Designing a nanobody against the flagellar protein FliT

The target is FliT from Chitinimonas sp. BJB300.

Target sequence: MAVSDTRLSDYTHLLELTQALLALARAEAWDTLLDAIPAQQAAMAATLRGNDALSNCPADIRAALTALIKQIDTANREVLERVTAWRTQVSAILEEINATRQNGKRISRAYGG

Starting nanobody, numbered sequentially along the chain: EVQLVESGGGLVQPGGSLRLSCAASGRTSNIVSMGWFRQAPGQEREFVALIFWNTGSTDYSDSAKGRFTISRDNAKNTVYLQMNSLKPEDTGVYFCAALIYRRDAELYWGQGTQVTVSS

Predicted complex (target, then binder):
């Protein structure tokens, strides 16, 4: 009762990698997430090089692929939301650090000469 | 070589509830997700609900949102679909699906359980 198709394997692989990114984003494991992005991007590219049209799929494969695509999109959306929030937080921290460095440069110039 | 056995289907009145179960047996390592699809006579099989095995994250079709709840018991390799506020358009055969990924993706289907919503 097993059904197999190259498209099913490509999209399942992409889903696995995308879910791994999501788990890392939820855990705020940003270093590991950054390391994992190239593999997920490569898997995404593989699905795009294949025929992504569902018109020539058997109906049960098409139903499964449609569900897989929806799941991938949902997971990607949450990953992007969490990464965007983190990037905003980091930018705010860096601006605070930069303001501190500029104050330090003014103090240093005043005393060092 | 995974076997999926659905149960819990039946005849209910509109507004009623049913709970479907699907137990996976055999070589059940590497389950990625389990879920439910349905098929009405003369129509293609359509997605209803899915749960990711490791995280427990869920997704629902638009018609299922707010009325159906998917859940899992990892120890029993079993997925459940609680269906509330059933409508005649929910009538069909409900198929359990399991997606397993070791070297390649393998999609397993159950034999289906009939759900009939009739006034």
């Amino acid at each position: 009762m097993a059904v197999s198709d190259t498209r099913l394997s490509d999209y399942t692989h992409l889903l696995e990698l995308t879910q791994a990114l999501l788990a890392l984003a939820r855990a705020e494991a940003w270093d590991t997430l950054l390391d994992a992005i190239p593999a997920q991007q490569a898997a995404m590219a593989a699905t795009l090089r294949g025929n992504d049209a569902l018109s020539n799929c058997p109906a049960d494969i098409r139903a499964a692929l449609t569900a897989l695509i929806k799941q991938i999109d949902t997971a990607n959306r949450e990953v992007l939301e969490r990464v965007t929030a983190w990037r905003t937080q980091v930018s705010a921290i860096l601006e605070e650090i930069n303001a501190t460095r500029q104050n330090g440069k003014r103090i240093s110039r005043a005393y060092g000469g | 070589e995974v076997q999926l056995v659905e149960s819990g289907g039946g005849l209910v009145q509109p507004g009623g509830s049913l709970r479907l179960s699907c137990a996976a047996s055999g070589r059940t390592s590497n389950i990625v997700s389990m879920g439910w699809f349905r098929q009405a006579p003369g129509q293609e099989r359509e997605f209803v609900a899915l749960i990711f095995w490791n995280t427990g994250s869920t997704d629902y079709s638009d018609s299922a949102k707010g009325r159906f709840t998917i859940s899992r018991d990892n120890a029993k390799n079993t997925v459940y679909l609680q269906m509330n506020s059933l409508k005649p358009e929910d009538t069909g055969v409900y198929f359990c699906a399991a997606l397993i990924y070791r070297r390649d993706a393998e999609l397993y289907w159950g034999q289906g359980t009939q759900v009939t919503v009739s006034s």

All structures and outcomes here are computational predictions, and none comes from an assay.

1. Mutant D104->E, L107->M; predicted target binding is about preserved. Binder residue 104 stays at the fringe, near target S9. Like leucine, M107 pairs its backbone with target V3 and rests against A64. The pose shifts, costing binder V32, F37 and F47 contacts, and the starting design remains the running best.

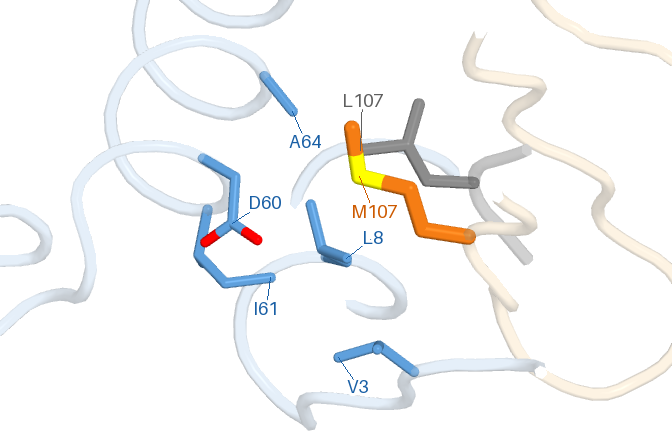
L107->M near target V3, D60 and A64, with the old side chain gray, the new one orange and target residues blue. Dashes in these pictures mark polar contacts in a single prediction; only those that persist from model to model count as bonds in the text.

2. Predicted affinity for the V32->Y, Y101->Q, A105->V variant goes down sharply. The three positions normally line the target helix from L8 to E16, but the variant finds no reliable pose. Binder A105 sits against target L8, S9 and T12, so a branched valine may crowd it, though any of the edits could be responsible.

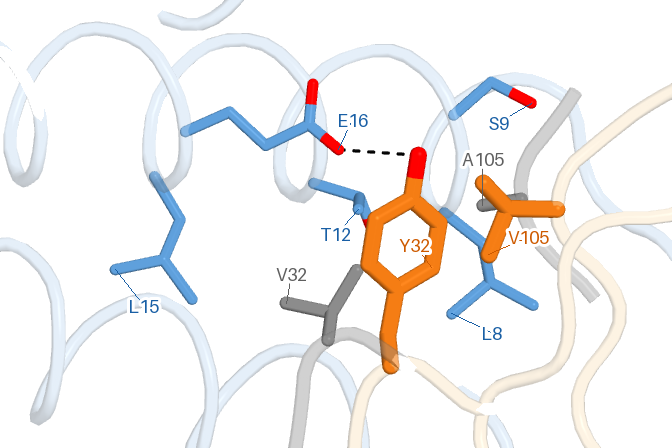
A105->V and V32->Y beside target L8, S9, T12 and E16.

3. The F52->M, L99->T variant is compared with the running best, and its predicted binding is far worse. No convincing complex forms. Binder F52 lies across target L15, Q19 and Q71, and L99 meets L8, T12 and L68. Giving up both a flat ring and a leucine probably removes too much nonpolar surface.

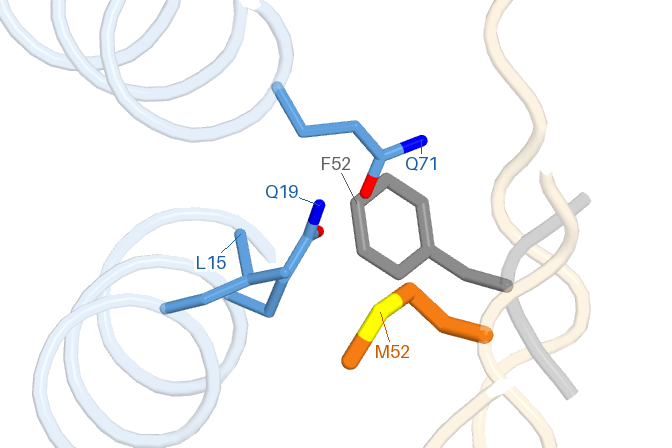
F52->M among target L15, Q19 and Q71.

4. V32->N with L99->A greatly weakens predicted binding. Placement on the target becomes uncertain. Asparagine puts a polar group where valine touched target E16, and alanine is probably too short to reach leucine's partners. Two different truncations of binder L99 have now fared poorly, though neither was tested alone.

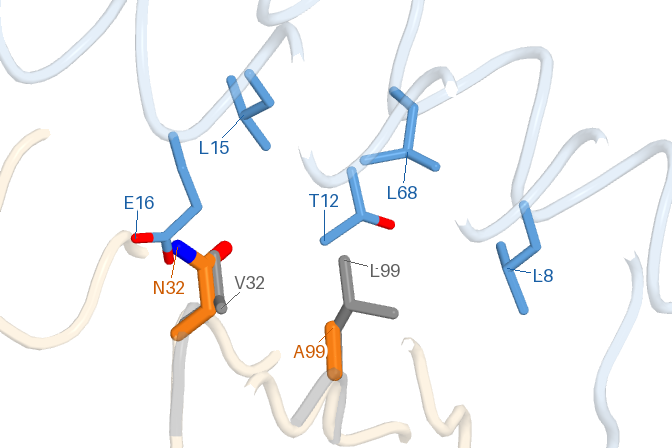
V32->N and L99->A near target L8, T12, E16 and L68, overlaid on the earlier pose.

5. Expected effect on affinity, S57->D with L107->M: strongly beneficial. In CDR2, serine's hydrogen bond to target R26 becomes a salt bridge, pairing a carboxylate with the positive arginine. Binder M107 keeps its backbone bond and adds packing against target V3. Since M107 brought no evident gain in trial 1, the salt bridge is the likelier cause, although neither edit is isolated. This variant becomes the running best.

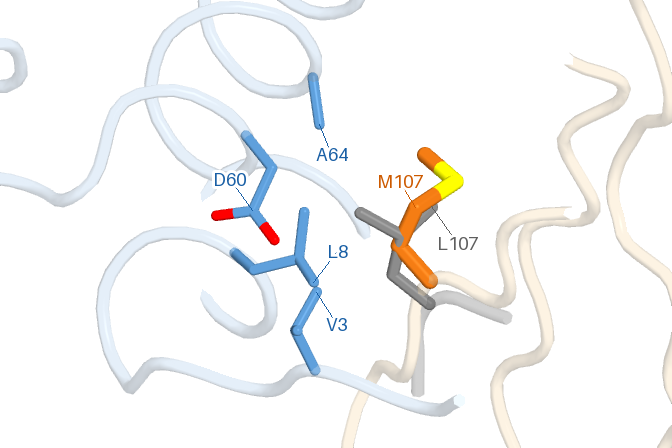
L107->M beside target V3, L8 and A64.

6. Mutant D57->Q, D104->E; predicted target binding is greatly diminished. The binder has no dependable pose. Neutral glutamine cannot form the salt bridge with target R26. That loss is the stronger suspect, because binder E104 appeared in trial 1 without evident harm.

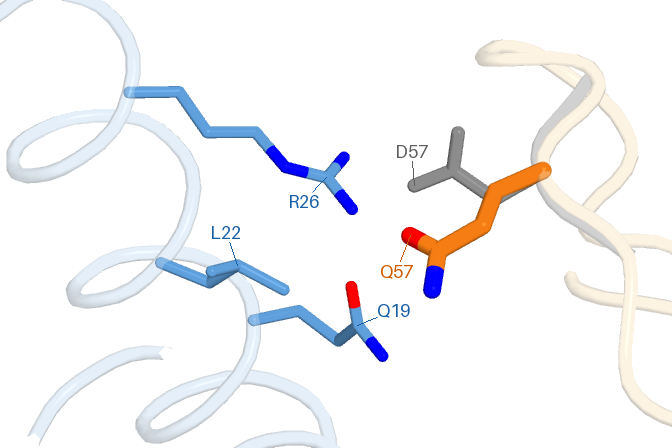
D57->Q near target L22 and R26, overlaid on the earlier pose.

7. Predicted affinity for the D104->T, A105->T, Y108->W variant falls steeply. No clear binding arrangement emerges. Threonine, like valine, branches close to the backbone and may not fit where binder A105 nestles against target L8, S9 and T12. The larger ring beside target A2 could also contribute.

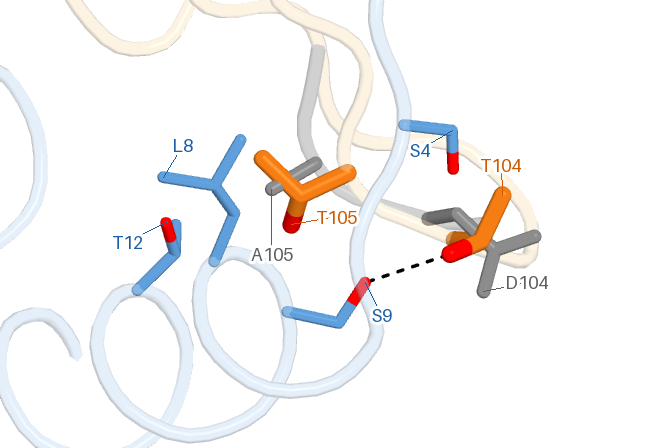
A105->T and D104->T near target S4, L8, S9 and T12.

8. Set against the running best, the L50->N, M107->F variant is predicted to bind far worse. Its position is unresolved. Asparagine replaces the nonpolar surface that binder L50 lays against target Q71, while a rigid phenyl ring may fit less easily than methionine between target V3 and A64.

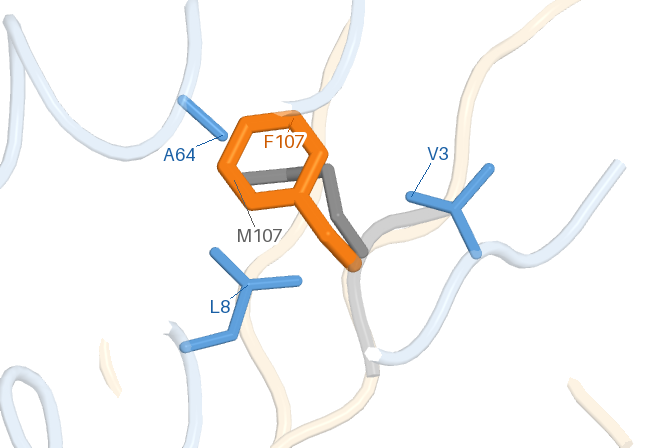
M107->F beside target V3, L8 and A64.

9. F52->R, D57->N and Y108->P together severely weaken predicted binding. The complex is poorly defined, and each edit offers a possible reason. Arginine brings charge next to target L15, asparagine removes the charge facing target R26, and proline constrains the binder backbone beside its pairing with target V3.

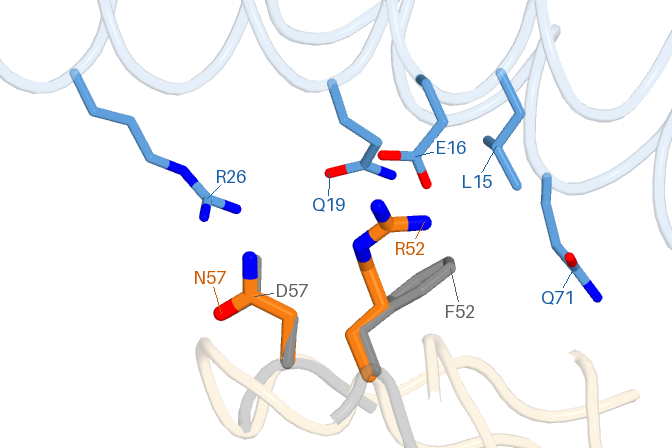
F52->R and D57->N near target L15, Q19, R26 and Q71, overlaid on the earlier pose.

10. Expected effect on affinity, N30->G, T55->N and Y108->V: beneficial. Binder position 30 makes no lasting contact before or after, N55 now grazes target Q19 and R26, and V108 touches target A2 as tyrosine did. Valine favors extended backbone and might suit the target's N-terminal strand, but the contacts do not clearly explain the gain. All three edits join the running best.

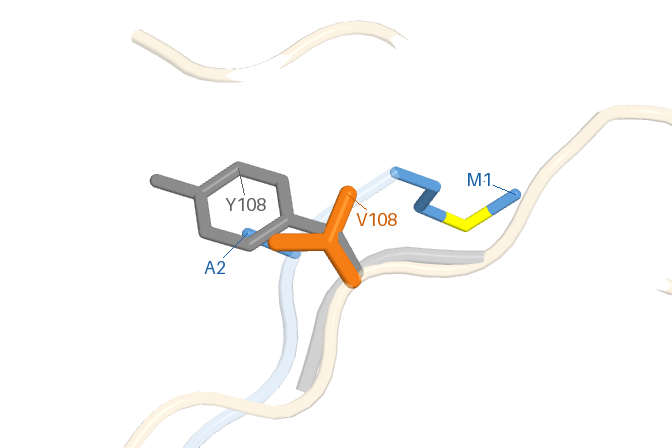
Y108->V beside target M1 and A2.

11. Mutant V32->L, D57->S; predicted target binding is much diminished. No settled pose remains. Returning to serine gives up the salt bridge with target R26. The starting design held a pose with serine, however, so the larger leucine near target E16 may share the blame.

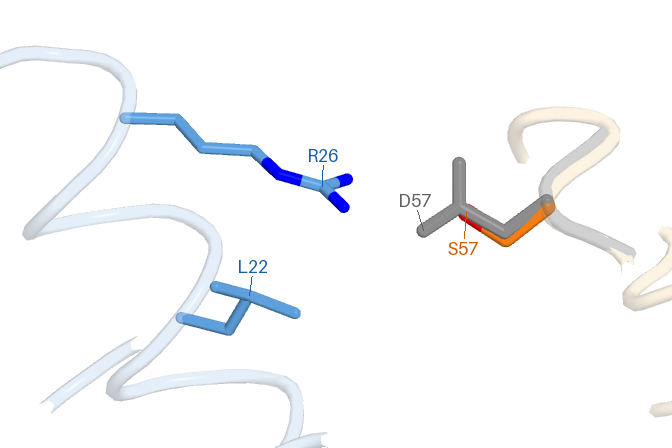
D57->S near target L22 and R26, overlaid on the earlier pose.

12. Predicted affinity for the D59->N, D104->S, A105->Y variant drops sharply. The binder cannot be placed reliably. Asparagine removes the charge that pairs binder D59 with target K70, and tyrosine probably overfills alanine's space against target L8, S9 and T12.

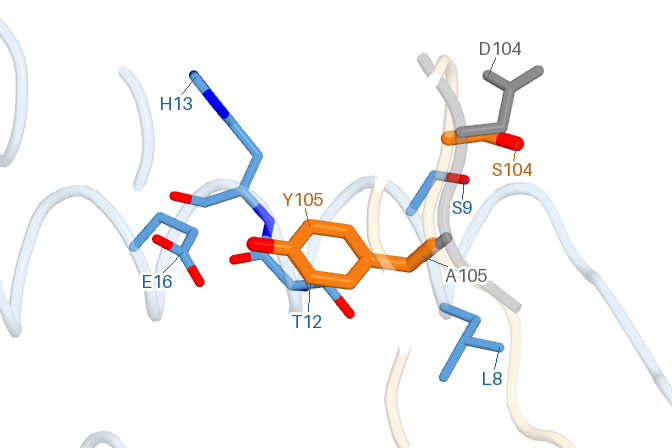
A105->Y and D104->S along target L8, S9, T12 and H13, overlaid on the earlier pose.

13. The D57->E, V108->P variant, compared with the running best, has far worse predicted binding. Binder E57 keeps the negative charge but loses target R26 and lies against Q71 instead, suggesting that side-chain length matters too. Proline only brushes target M1 and A2, and binder V32, F37 and F47 each lose a contact.

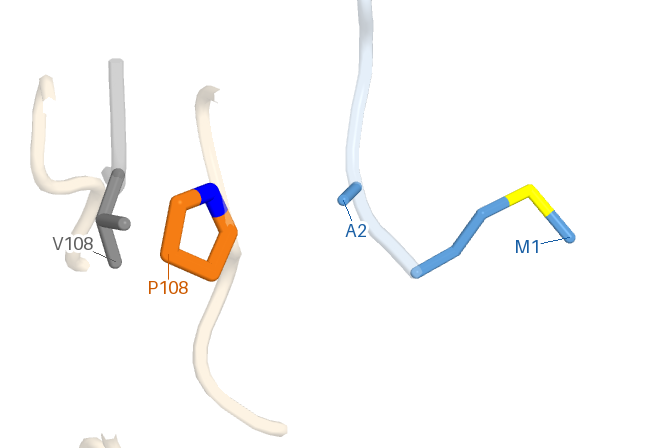
V108->P beside target M1 and A2.

14. Combining V32->K, D59->Q and M107->Q greatly weakens predicted binding. Lysine could in principle pair with target E16, but no trustworthy pose shows this. The glutamines remove the charge facing target K70 and put a polar amide against target A64, and either may be costly.

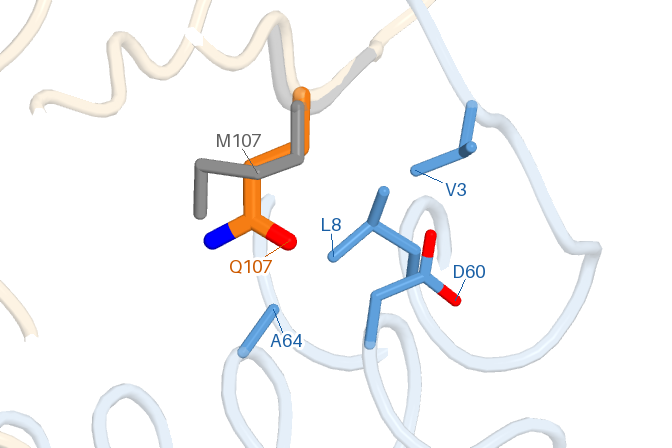
M107->Q near target V3, D60 and A64, overlaid on the earlier pose.

15. Expected effect on affinity, D59->N, Y101->F and V108->L: strongly detrimental. Binder N59 trades the salt bridge with target K70 for contact with A67. The framework contacts rearrange, and binder E44 loses its salt bridge with target R62. Binder F101 keeps tyrosine's packing but not its hydrogen bond to target H13, while L108 still meets A2. The lost charge pairs are a plausible cause.

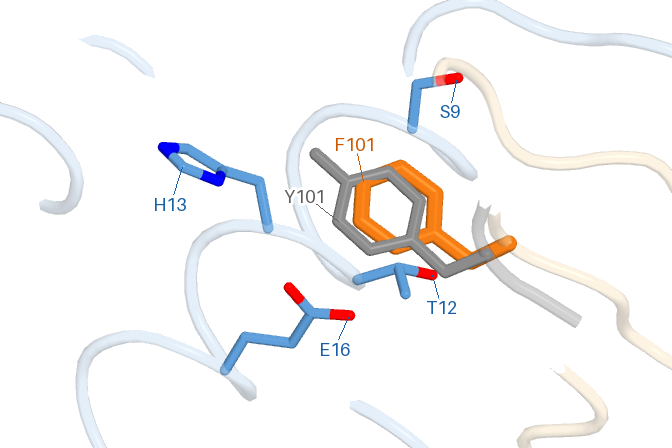
Y101->F against target T12, H13 and E16.

16. Mutant L50->I, D59->L, A105->G; predicted target binding is severely diminished. The pose is indeterminate. Leucine offers target K70 no countercharge, glycine removes the methyl group facing target L8, S9 and T12, and isoleucine changes the shape presented to target Q71. Their effects cannot be separated.

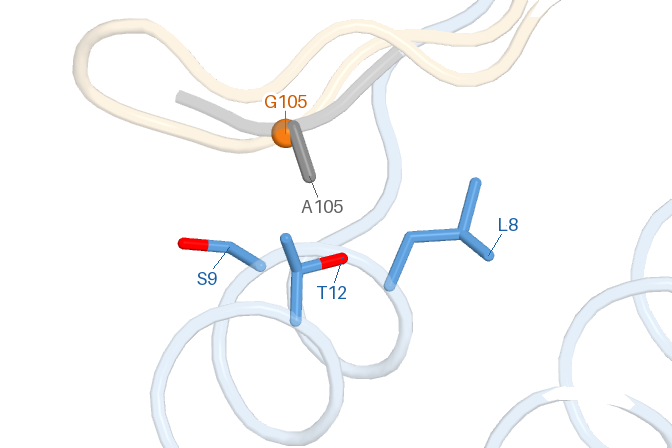
A105->G beside target L8, S9 and T12.

17. Predicted affinity for the Y101->S, D104->Y variant stays about the same. Binder S101 gives up the ring's packing on target T12, H13 and E16 and its bond to H13, but hydrogen-bonds to E16. Binder Y104 still only skims target S9, and V32 loses touch with E16. The new bond may compensate, and the ring at 101 appears dispensable. The running best is unchanged.

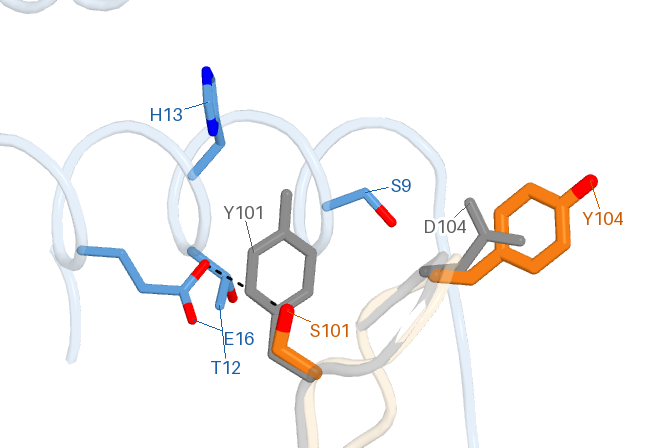
Y101->S and D104->Y near target S9, T12, H13 and E16.

18. Against the running best, the V32->M, N55->L, E106->Y variant is predicted to bind far worse. Binder M32 reaches target T12 and L15 as well as E16, and L55 retains only a light touch on R26. Binder Y106 rests on target S4, whereas glutamate skirted A2, V3, S4 and L8. These contacts do not explain so large a decline.

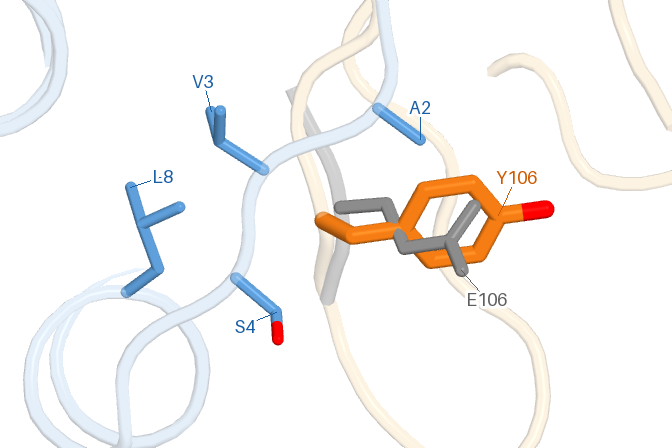
E106->Y near target A2, V3, S4 and L8.

The best design overall comes from trial 10 and carries N30->G, T55->N, S57->D, L107->M and Y108->V. It is predicted to bind far better than the start, with moderate confidence in the modelled interface.

Final sequence: EVQLVESGGGLVQPGGSLRLSCAASGRTSGIVSMGWFRQAPGQEREFVALIFWNNGDTDYSDSAKGRFTISRDNAKNTVYLQMNSLKPEDTGVYFCAALIYRRDAEMVWGQGTQVTVSS

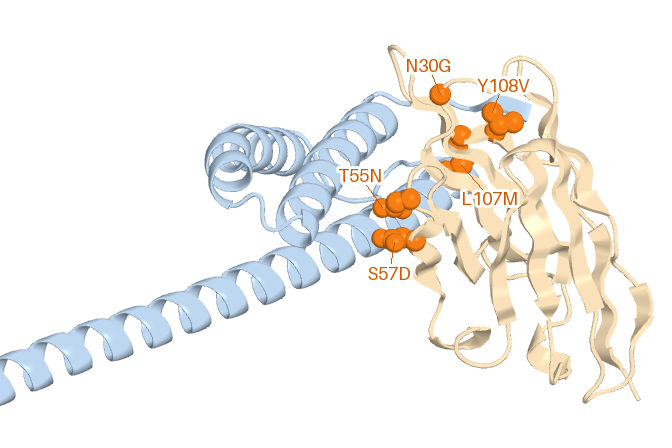
The final complex, with the target pale blue, the binder pale orange and side chains that differ from the start as orange spheres.

Because edits always came in groups, the preferences of single positions are inferences. The predictions favor acidic binder residues facing the target's basic ones: D57 with R26, D59 with K70, and the unedited E44 with R62. Between these they favor nonpolar packing, with binder F52 on target L15, Q19 and Q71, L50 on Q71, L99 on T12, and framework F37 and F47 around A67.

In CDR3, they favor a small alanine at 105 against target L8, S9 and T12. Methionine or leucine suits 107, where the backbone pairs with target V3, and the best design follows it with valine at 108. Binder positions 101 and 104 appear more forgiving.

The predictions argue against neutralizing D57 or D59, lengthening D57, shortening L99, resizing A105 or placing proline at 108. Every variant that replaced binder V32, L50 or F52 also fared much worse, so these are best retained.